The target is an ASCH domain-containing protein from the TACK group of archaea, with this sequence: MPTFLAKKEVFIWLMQGKKTIDVRKGNPQRGGTIQFICGPHRLLLRVVETQSGRLSDVIRPDNFRQVIPSATSVDDAVAYLRRIYGVYDGVFTAYTVAP

Our starting point is a 66-residue minibinder: GEEESEEEWFKDEDLIMEVRGNGEKLYNLVKKASPKVRRKVARYLPYMKNELSPEEIEKIKKLLGV

Folding the sequences together gives this model.
Amino acid sequence: MPTFLAKKEVFIWLMQGKKTIDVRKGNPQRGGTIQFICGPHRLLLRVVETQSGRLSDVIRPDNFRQVIPSATSVDDAVAYLRRIYGVYDGVFTAYTVAP
Amino acid sequence: GEEESEEEWFKDEDLIMEVRGNGEKLYNLVKKASPKVRRKVARYLPYMKNELSPEEIEKIKKLLGV
Repeated sequence: MPTFLAKKEVFIWLMQGKKTIDVRKGNPQRGGTIQFICGPHRLLLRVVETQSGRLSDVIRPDNFRQVIPSATSVDDAVAYLRRIYGVYDGVFTAYTVAP
Repeated sequence: GEEESEEEWFKDEDLIMEVRGNGEKLYNLVKKASPKVRRKVARYLPYMKNELSPEEIEKIKKLLGV
């Protein structure tokens, strides 16, 4: 079961169901459930689907709001991830998750 | 006493999480961090192995003294 760290804002979006796609650096980790950790809090979500590719492949006009609910554009969502990952130009994996 | 403390104690975690996938920024955070924040980075570092290179992890471990 993969364990992913989350900022408070991101953890709240996941709990609210506003964020249903979680994008992480790297190849897909195996497991049907992800444990998200924010401080002392934990949230288990089922993995419905995964998609891997460049960041521009996994964040699209049709899904960017599910990745970053506060984003107003694909570029805005990408910028959010770039704050975390910098200029890394390799594989990202998008995990579609549900309760 | 007020319960603001539960929201405030996430400050350190959010600072760490904002740079968790960027080894240079995480290193710089740890270099300037208080002992409290350094202990939190050490606690979370095992969960960062999928997002940081082994070289980045080793540099941060050396800085932390672990």

The site includes a lysine-rich stretch of the target from Thr3 to Lys8, a neighboring patch from Ile37 to His41, and a region around Arg24, Lys25, Ile84 and Tyr85. The binder meets it with its first helix, the following loop and its third helix. Every structure and every change in binding here comes from computation, not experiment.

## Binder positions 7 and 51

We begin with p.Glu7Leu and p.Glu51Met, and predicted affinity falls sharply. Binder Glu7 forms a salt bridge with target Lys8, while Glu51 hydrogen-bonds to target Tyr85. Neither replacement can reproduce that chemistry, a plausible cause, although the variant has no reliable modelled placement to inspect. The starting sequence remains the working design.

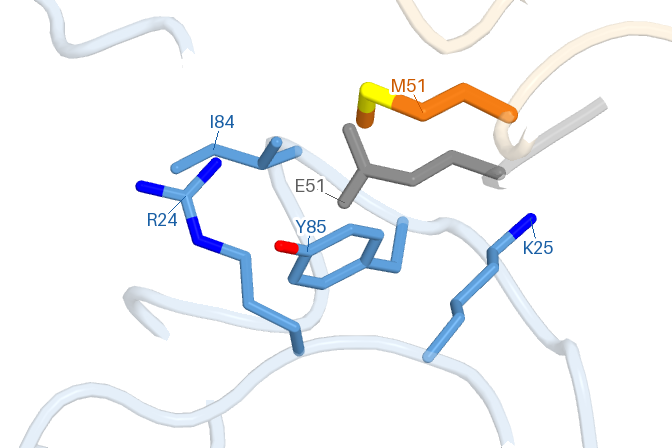
The p.Glu51Met substitution beside target Arg24, Lys25, Ile84 and Tyr85, with the old side chain in gray, the new in orange and target residues in blue. Each close-up shows one of several predicted models, with close polar atoms joined by dashes; some don't hold up in repeat predictions, and the text doesn't count them.

## Binder position 17

On its own, p.Met17Ala is predicted to be beneficial. In the first helix, methionine lies against target Leu5, Ala6 and Lys7, whereas alanine touches only Lys7. Binder Tyr44 gains contact with target Ile37, and binder Met48 loses its packing against target Leu5. Perhaps the smaller side chain lets the helices settle more comfortably. Ala17 joins the working design.

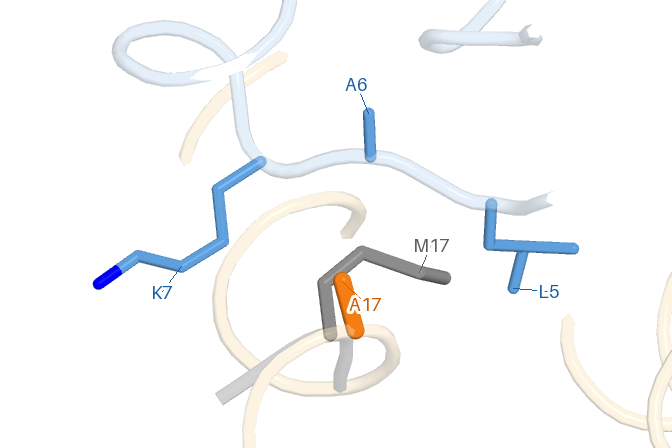
Here p.Met17Ala appears with target Leu5, Ala6 and Lys7.

## Binder positions 10, 13, 22 and 51

Together, p.Phe10Asp, p.Glu13Asn, p.Asn22Phe and p.Glu51Arg are predicted to destabilize the complex severely. No dependable binding arrangement emerges. The variant gives up an aromatic ring resting on target Lys8 and Cys38, and reverses the charge of a partner of target Tyr85. Either could matter, but we cannot apportion blame. None is kept.

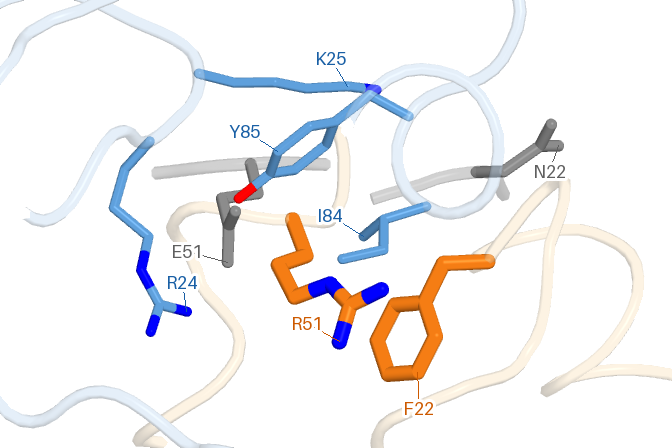
The substitutions p.Glu51Arg and p.Asn22Phe near target Arg24, Lys25, Ile84 and Tyr85.

## Binder positions 17, 20, 50 and 51

With p.Ala17Met, p.Arg20Asp, p.Asn50Gln and p.Glu51Tyr, predicted affinity falls steeply, and the binder's position is again uncertain. This variant restores the bulkier methionine, replaces both binder residues that hydrogen-bond to target Tyr85, and lengthens Asn50, which bonds to the backbone of target Asn27. Several of these may contribute, and the working design stands.

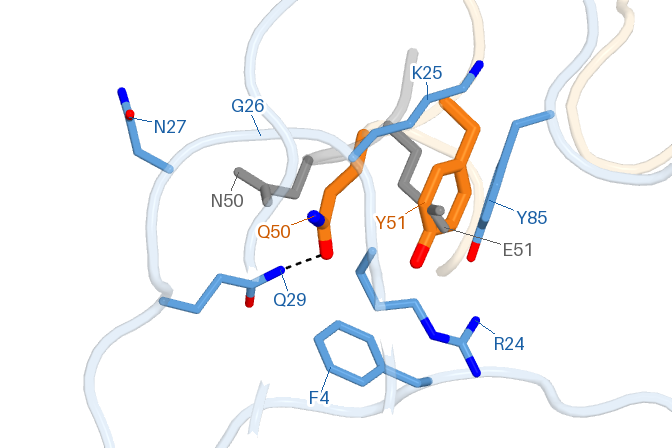
A view of p.Glu51Tyr and p.Asn50Gln with target Lys25, Asn27, Gln29 and Tyr85.

## Binder positions 20 and 21

The loop substitutions p.Arg20Glu and p.Gly21Ala are predicted to be strongly deleterious. Binder Arg20 sits close to the like-charged target Arg24, and glutamate turns that into a salt bridge. Ala21 adds a backbone hydrogen bond to target Lys25 and leans on target Tyr85. However, position 20 loses target Ile84 and Tyr85, and binder Glu51 also lets go of Tyr85. Those losses seem to outweigh the new charge pair, and we keep neither substitution.

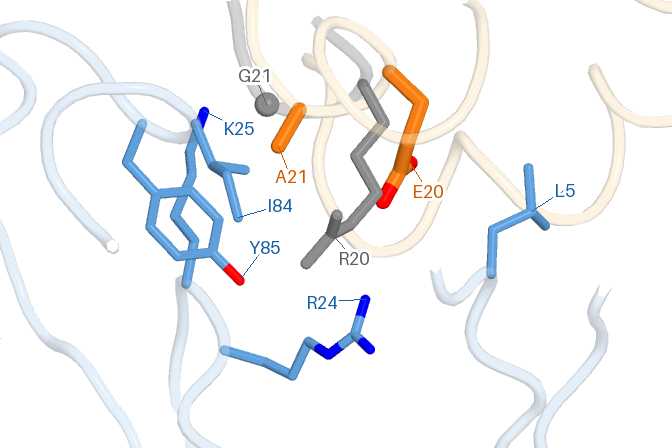
Target Leu5, Arg24, Lys25, Ile84 and Tyr85 around p.Arg20Glu and p.Gly21Ala.

## Binder position 66

Next comes p.Val66Ile, which is predicted to be neutral. Neither side chain makes lasting contact with the target from the end of the chain, so an extra methylene has little to act on. Valine stays for now.

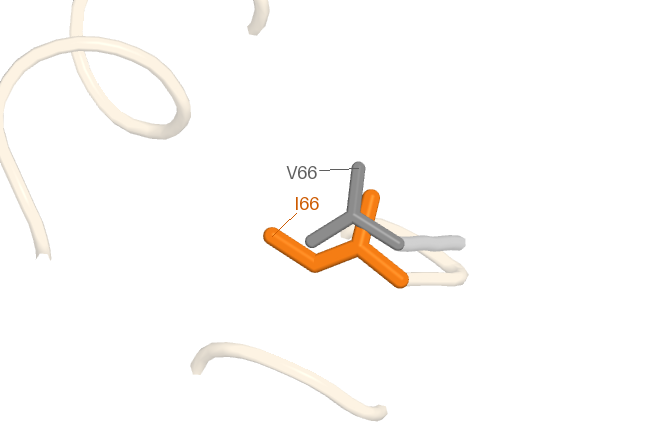
The p.Val66Ile substitution, with no target residue near enough to draw.

## Binder positions 18, 20, 35 and 60

Combining p.Glu18Tyr, p.Arg20Asp, p.Pro35Lys and p.Ile60Leu brings a large fall in predicted affinity, with no trustworthy docked structure. Binder positions 35 and 60 lie outside the interface. The likelier causes are the removal of Glu18, which pairs with target Lys7, and of Arg20, which reaches target Ile84 and Tyr85. The variant is set aside.

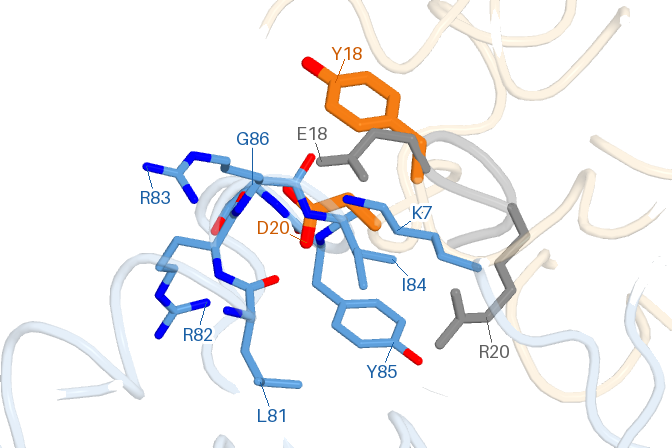
The variant with p.Arg20Asp and p.Glu18Tyr, overlaid on the earlier design's pose, near target Lys7, Arg83, Ile84 and Tyr85.

## Binder positions 44 and 47

In the third helix, p.Tyr44Trp and p.Tyr47His are predicted to destabilize the complex greatly. Tryptophan keeps the contacts of binder Tyr44 with target Leu5 and Ile37. Histidine, smaller and more polar than Tyr47, loses both and retains only target Thr3. Poorer coverage of this hydrophobic patch is a reasonable explanation, though tryptophan's bulk could also contribute. Both tyrosines stay.

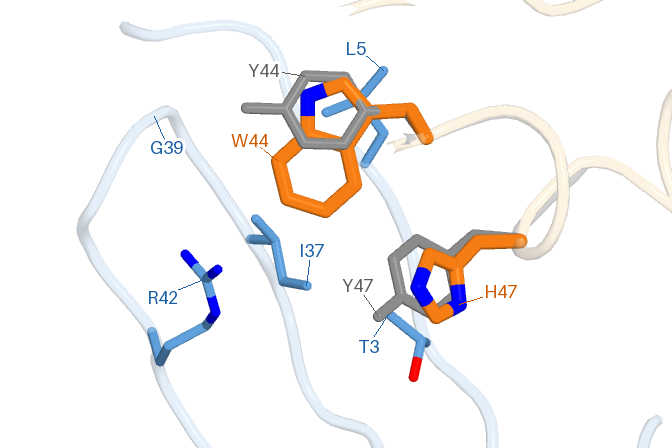
Here p.Tyr44Trp and p.Tyr47His face target Thr3, Leu5 and Ile37.

## Binder positions 13 and 40

When p.Glu13Asn is paired with p.Lys40Arg, predicted affinity rises. Binder Glu13 simply rests against target Gly39. Asparagine hydrogen-bonds to the backbone of target Ala6 and Gly39 and also touches Cys38, as suits a short amide that can both donate and accept. Binder Glu6 picks up target Pro40, and binder Ile16 picks up target Leu5. Position 40 of the binder has no persistent contact, so Asn13 is the likelier source, though it is not tested alone. Both enter the working design.

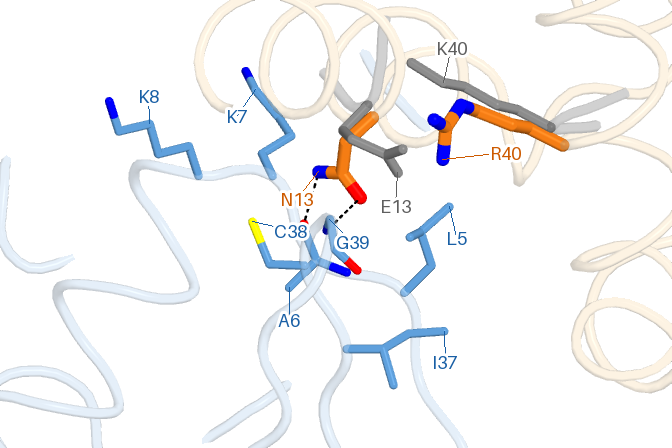
The substitutions p.Glu13Asn and p.Lys40Arg, with target Ala6, Cys38 and Gly39 among the residues drawn.

## Binder positions 5, 36, 48 and 66

The set p.Ser5Thr, p.Lys36Arg, p.Met48Phe and p.Val66Ile is predicted to stabilize the complex. Binder Met48 only grazes target Leu5, while phenylalanine sets a broad hydrophobic ring against it. The other positions stay clear of the target, and p.Val66Ile alone was predicted to be neutral. That suggests Phe48 is responsible without proving it. All four are carried forward.

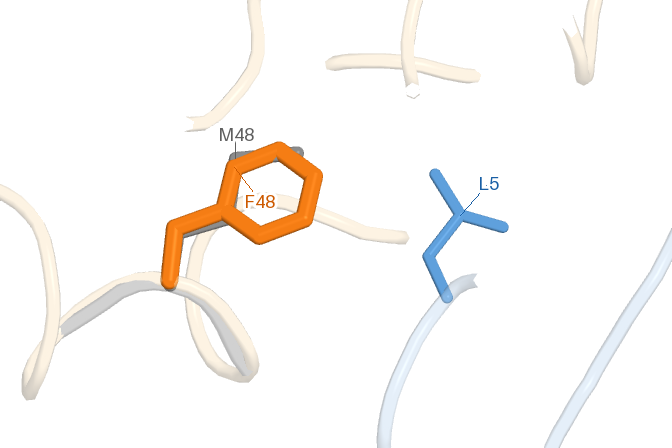
The p.Met48Phe substitution next to target Leu5.

## Binder positions 21 and 44

For p.Gly21Asp with p.Tyr44Leu, predicted affinity falls a long way. Binder Asp21 contacts target Lys25 and Tyr85, but binder Arg20 and Glu51 both lose their hydrogen bonds to Tyr85, and Arg20 leaves target Ile84. As with alanine, a side chain at position 21 may crowd this corner. Meanwhile, binder Leu44 reaches target Leu5 but misses Ile37. The working design is unchanged.

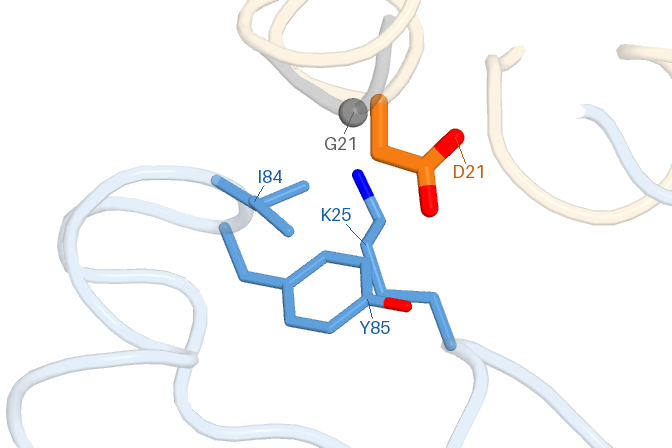
Target Lys25, Ile84 and Tyr85 beside p.Gly21Asp.

## Binder positions 6 and 51

The variant carrying p.Glu6Leu and p.Glu51Val is predicted to be highly deleterious. Binder Leu6 still touches target Pro40. Val51 keeps the backbone hydrogen bond to target Lys25 but loses target Tyr85, as does binder Arg20, and binder Asn50 trades its bond to target Asn27 for one to Gln29. The missing glutamate at position 51 looks like the main cost. Neither substitution is retained.

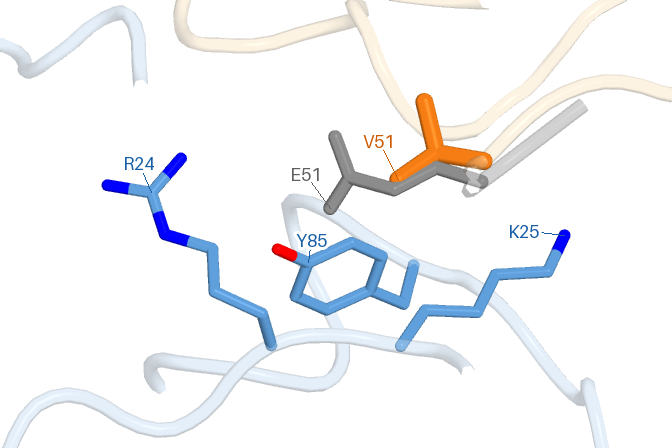
A close-up of p.Glu51Val with target Arg24, Lys25 and Tyr85.

## Binder positions 47 and 51

Introducing p.Tyr47Lys and p.Glu51Gly is predicted to destabilize the complex substantially. Binder Lys47 abandons the contacts that tyrosine makes with target Thr3 and Ile37. Gly51 preserves the backbone bond to target Lys25 but has no side chain for Tyr85. New contacts from binder Arg20 to target Leu5 apparently cannot compensate, so we discard the pair.

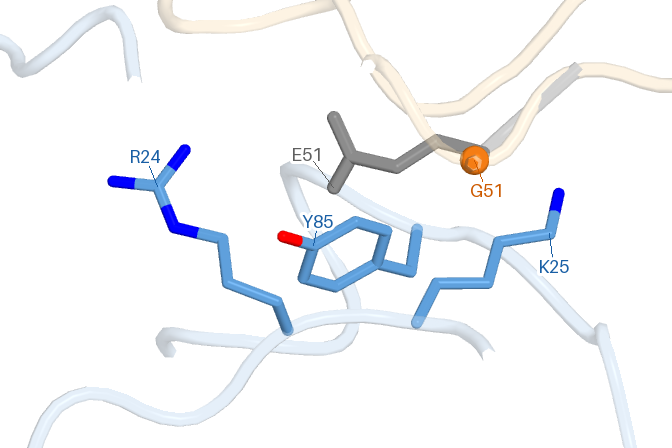
Here p.Glu51Gly is shown by target Arg24, Lys25 and Tyr85.

## Binder positions 14 and 20

Predicted affinity falls heavily with p.Asp14Gln and p.Arg20Trp. Binder Gln14 keeps aspartate's contacts with target Lys7 and Lys8, though without the negative charge. Trp20 lies on target Leu5 instead of Ile84 and Tyr85, and binder Ile16, Tyr44 and Tyr47 each lose contacts as Phe48 gains others. That rearrangement points toward tryptophan, but the lost charge may also count. We keep the working design.

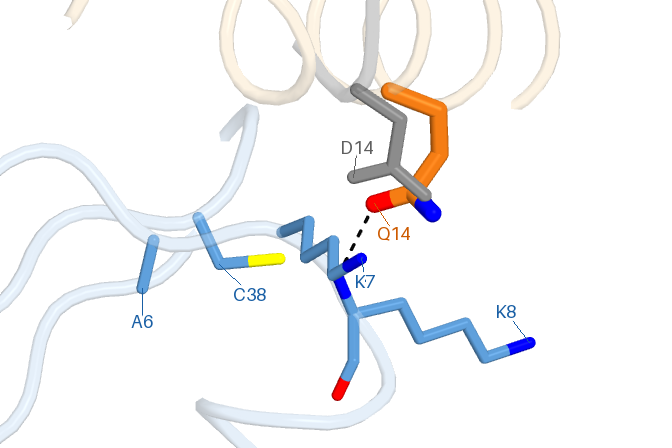
The p.Asp14Gln substitution with target Ala6, Lys7, Lys8 and Cys38.

## Binder position 10

Taken alone, p.Phe10Tyr leaves predicted affinity essentially unchanged. The ring still lies against target Lys8, Cys38, Pro40 and His41, and tyrosine adds contact with Gly39 and a hydrogen bond to His41. The contacts do not explain why this brings no gain. Phenylalanine stays.

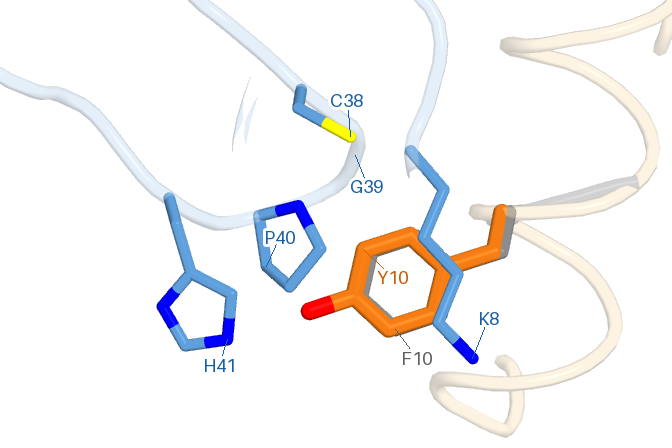
Target Lys8, Cys38, Gly39, Pro40 and His41 around p.Phe10Tyr.

## Binder position 6

The charge reversal p.Glu6Lys is predicted to be neutral. Glutamate rests on target Pro40, whereas lysine merely brushes target His41, suggesting that this edge of the interface contributes little. Glutamate remains.

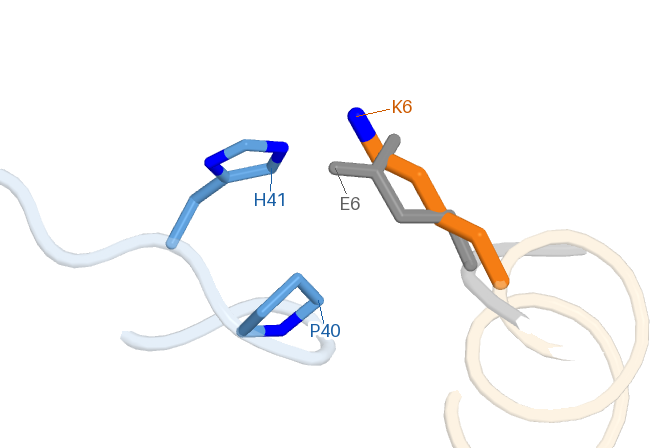
A view of p.Glu6Lys near target Pro40 and His41.

## The design and its target

The best design overall carries p.Ser5Thr, p.Glu13Asn, p.Met17Ala, p.Lys36Arg, p.Lys40Arg, p.Met48Phe and p.Val66Ile. Its interface is modelled with confidence, and its predicted affinity is far above that of the starting design.

Its sequence is: GEEETEEEWFKDNDLIAEVRGNGEKLYNLVKKASPRVRRRVARYLPYFKNELSPEEIEKIKKLLGI

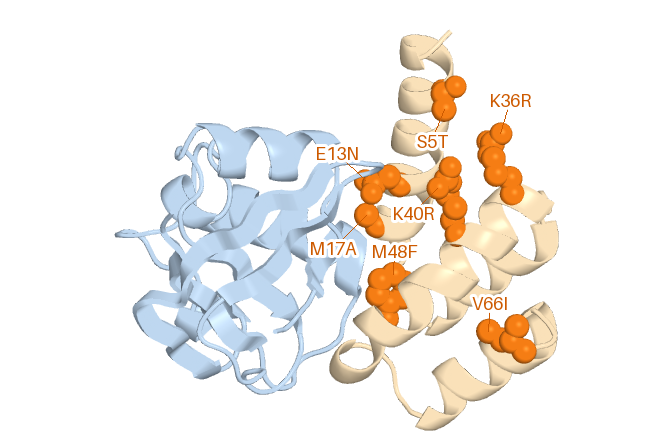
The whole final complex, with the target in pale blue, the binder in pale orange and side chains that differ from the start as orange spheres.

So what does this target want? Along the binder's first helix, the predictions favor an aromatic ring at position 10, either phenylalanine or tyrosine, and a small residue at 17. They also favor asparagine at 13 to engage the target backbone, with Asp14 and Glu18 retained beside target Lys7 and Lys8. On the binder's third helix, they favor Tyr44, Tyr47 and Phe48 over the patch formed by target Thr3, Leu5 and Ile37. Around target Tyr85, they favor binder Arg20 and Glu51 as hydrogen-bond partners, with glycine at 21 leaving them room.

Apart from positions 10 and 17, these preferences rest on combined substitutions or retained contacts, so they are inferences. With that caution, the predictions argue against shrinking the binder's tyrosines, adding a side chain at 21, or giving up the bonds to target Tyr85, even in exchange for a salt bridge.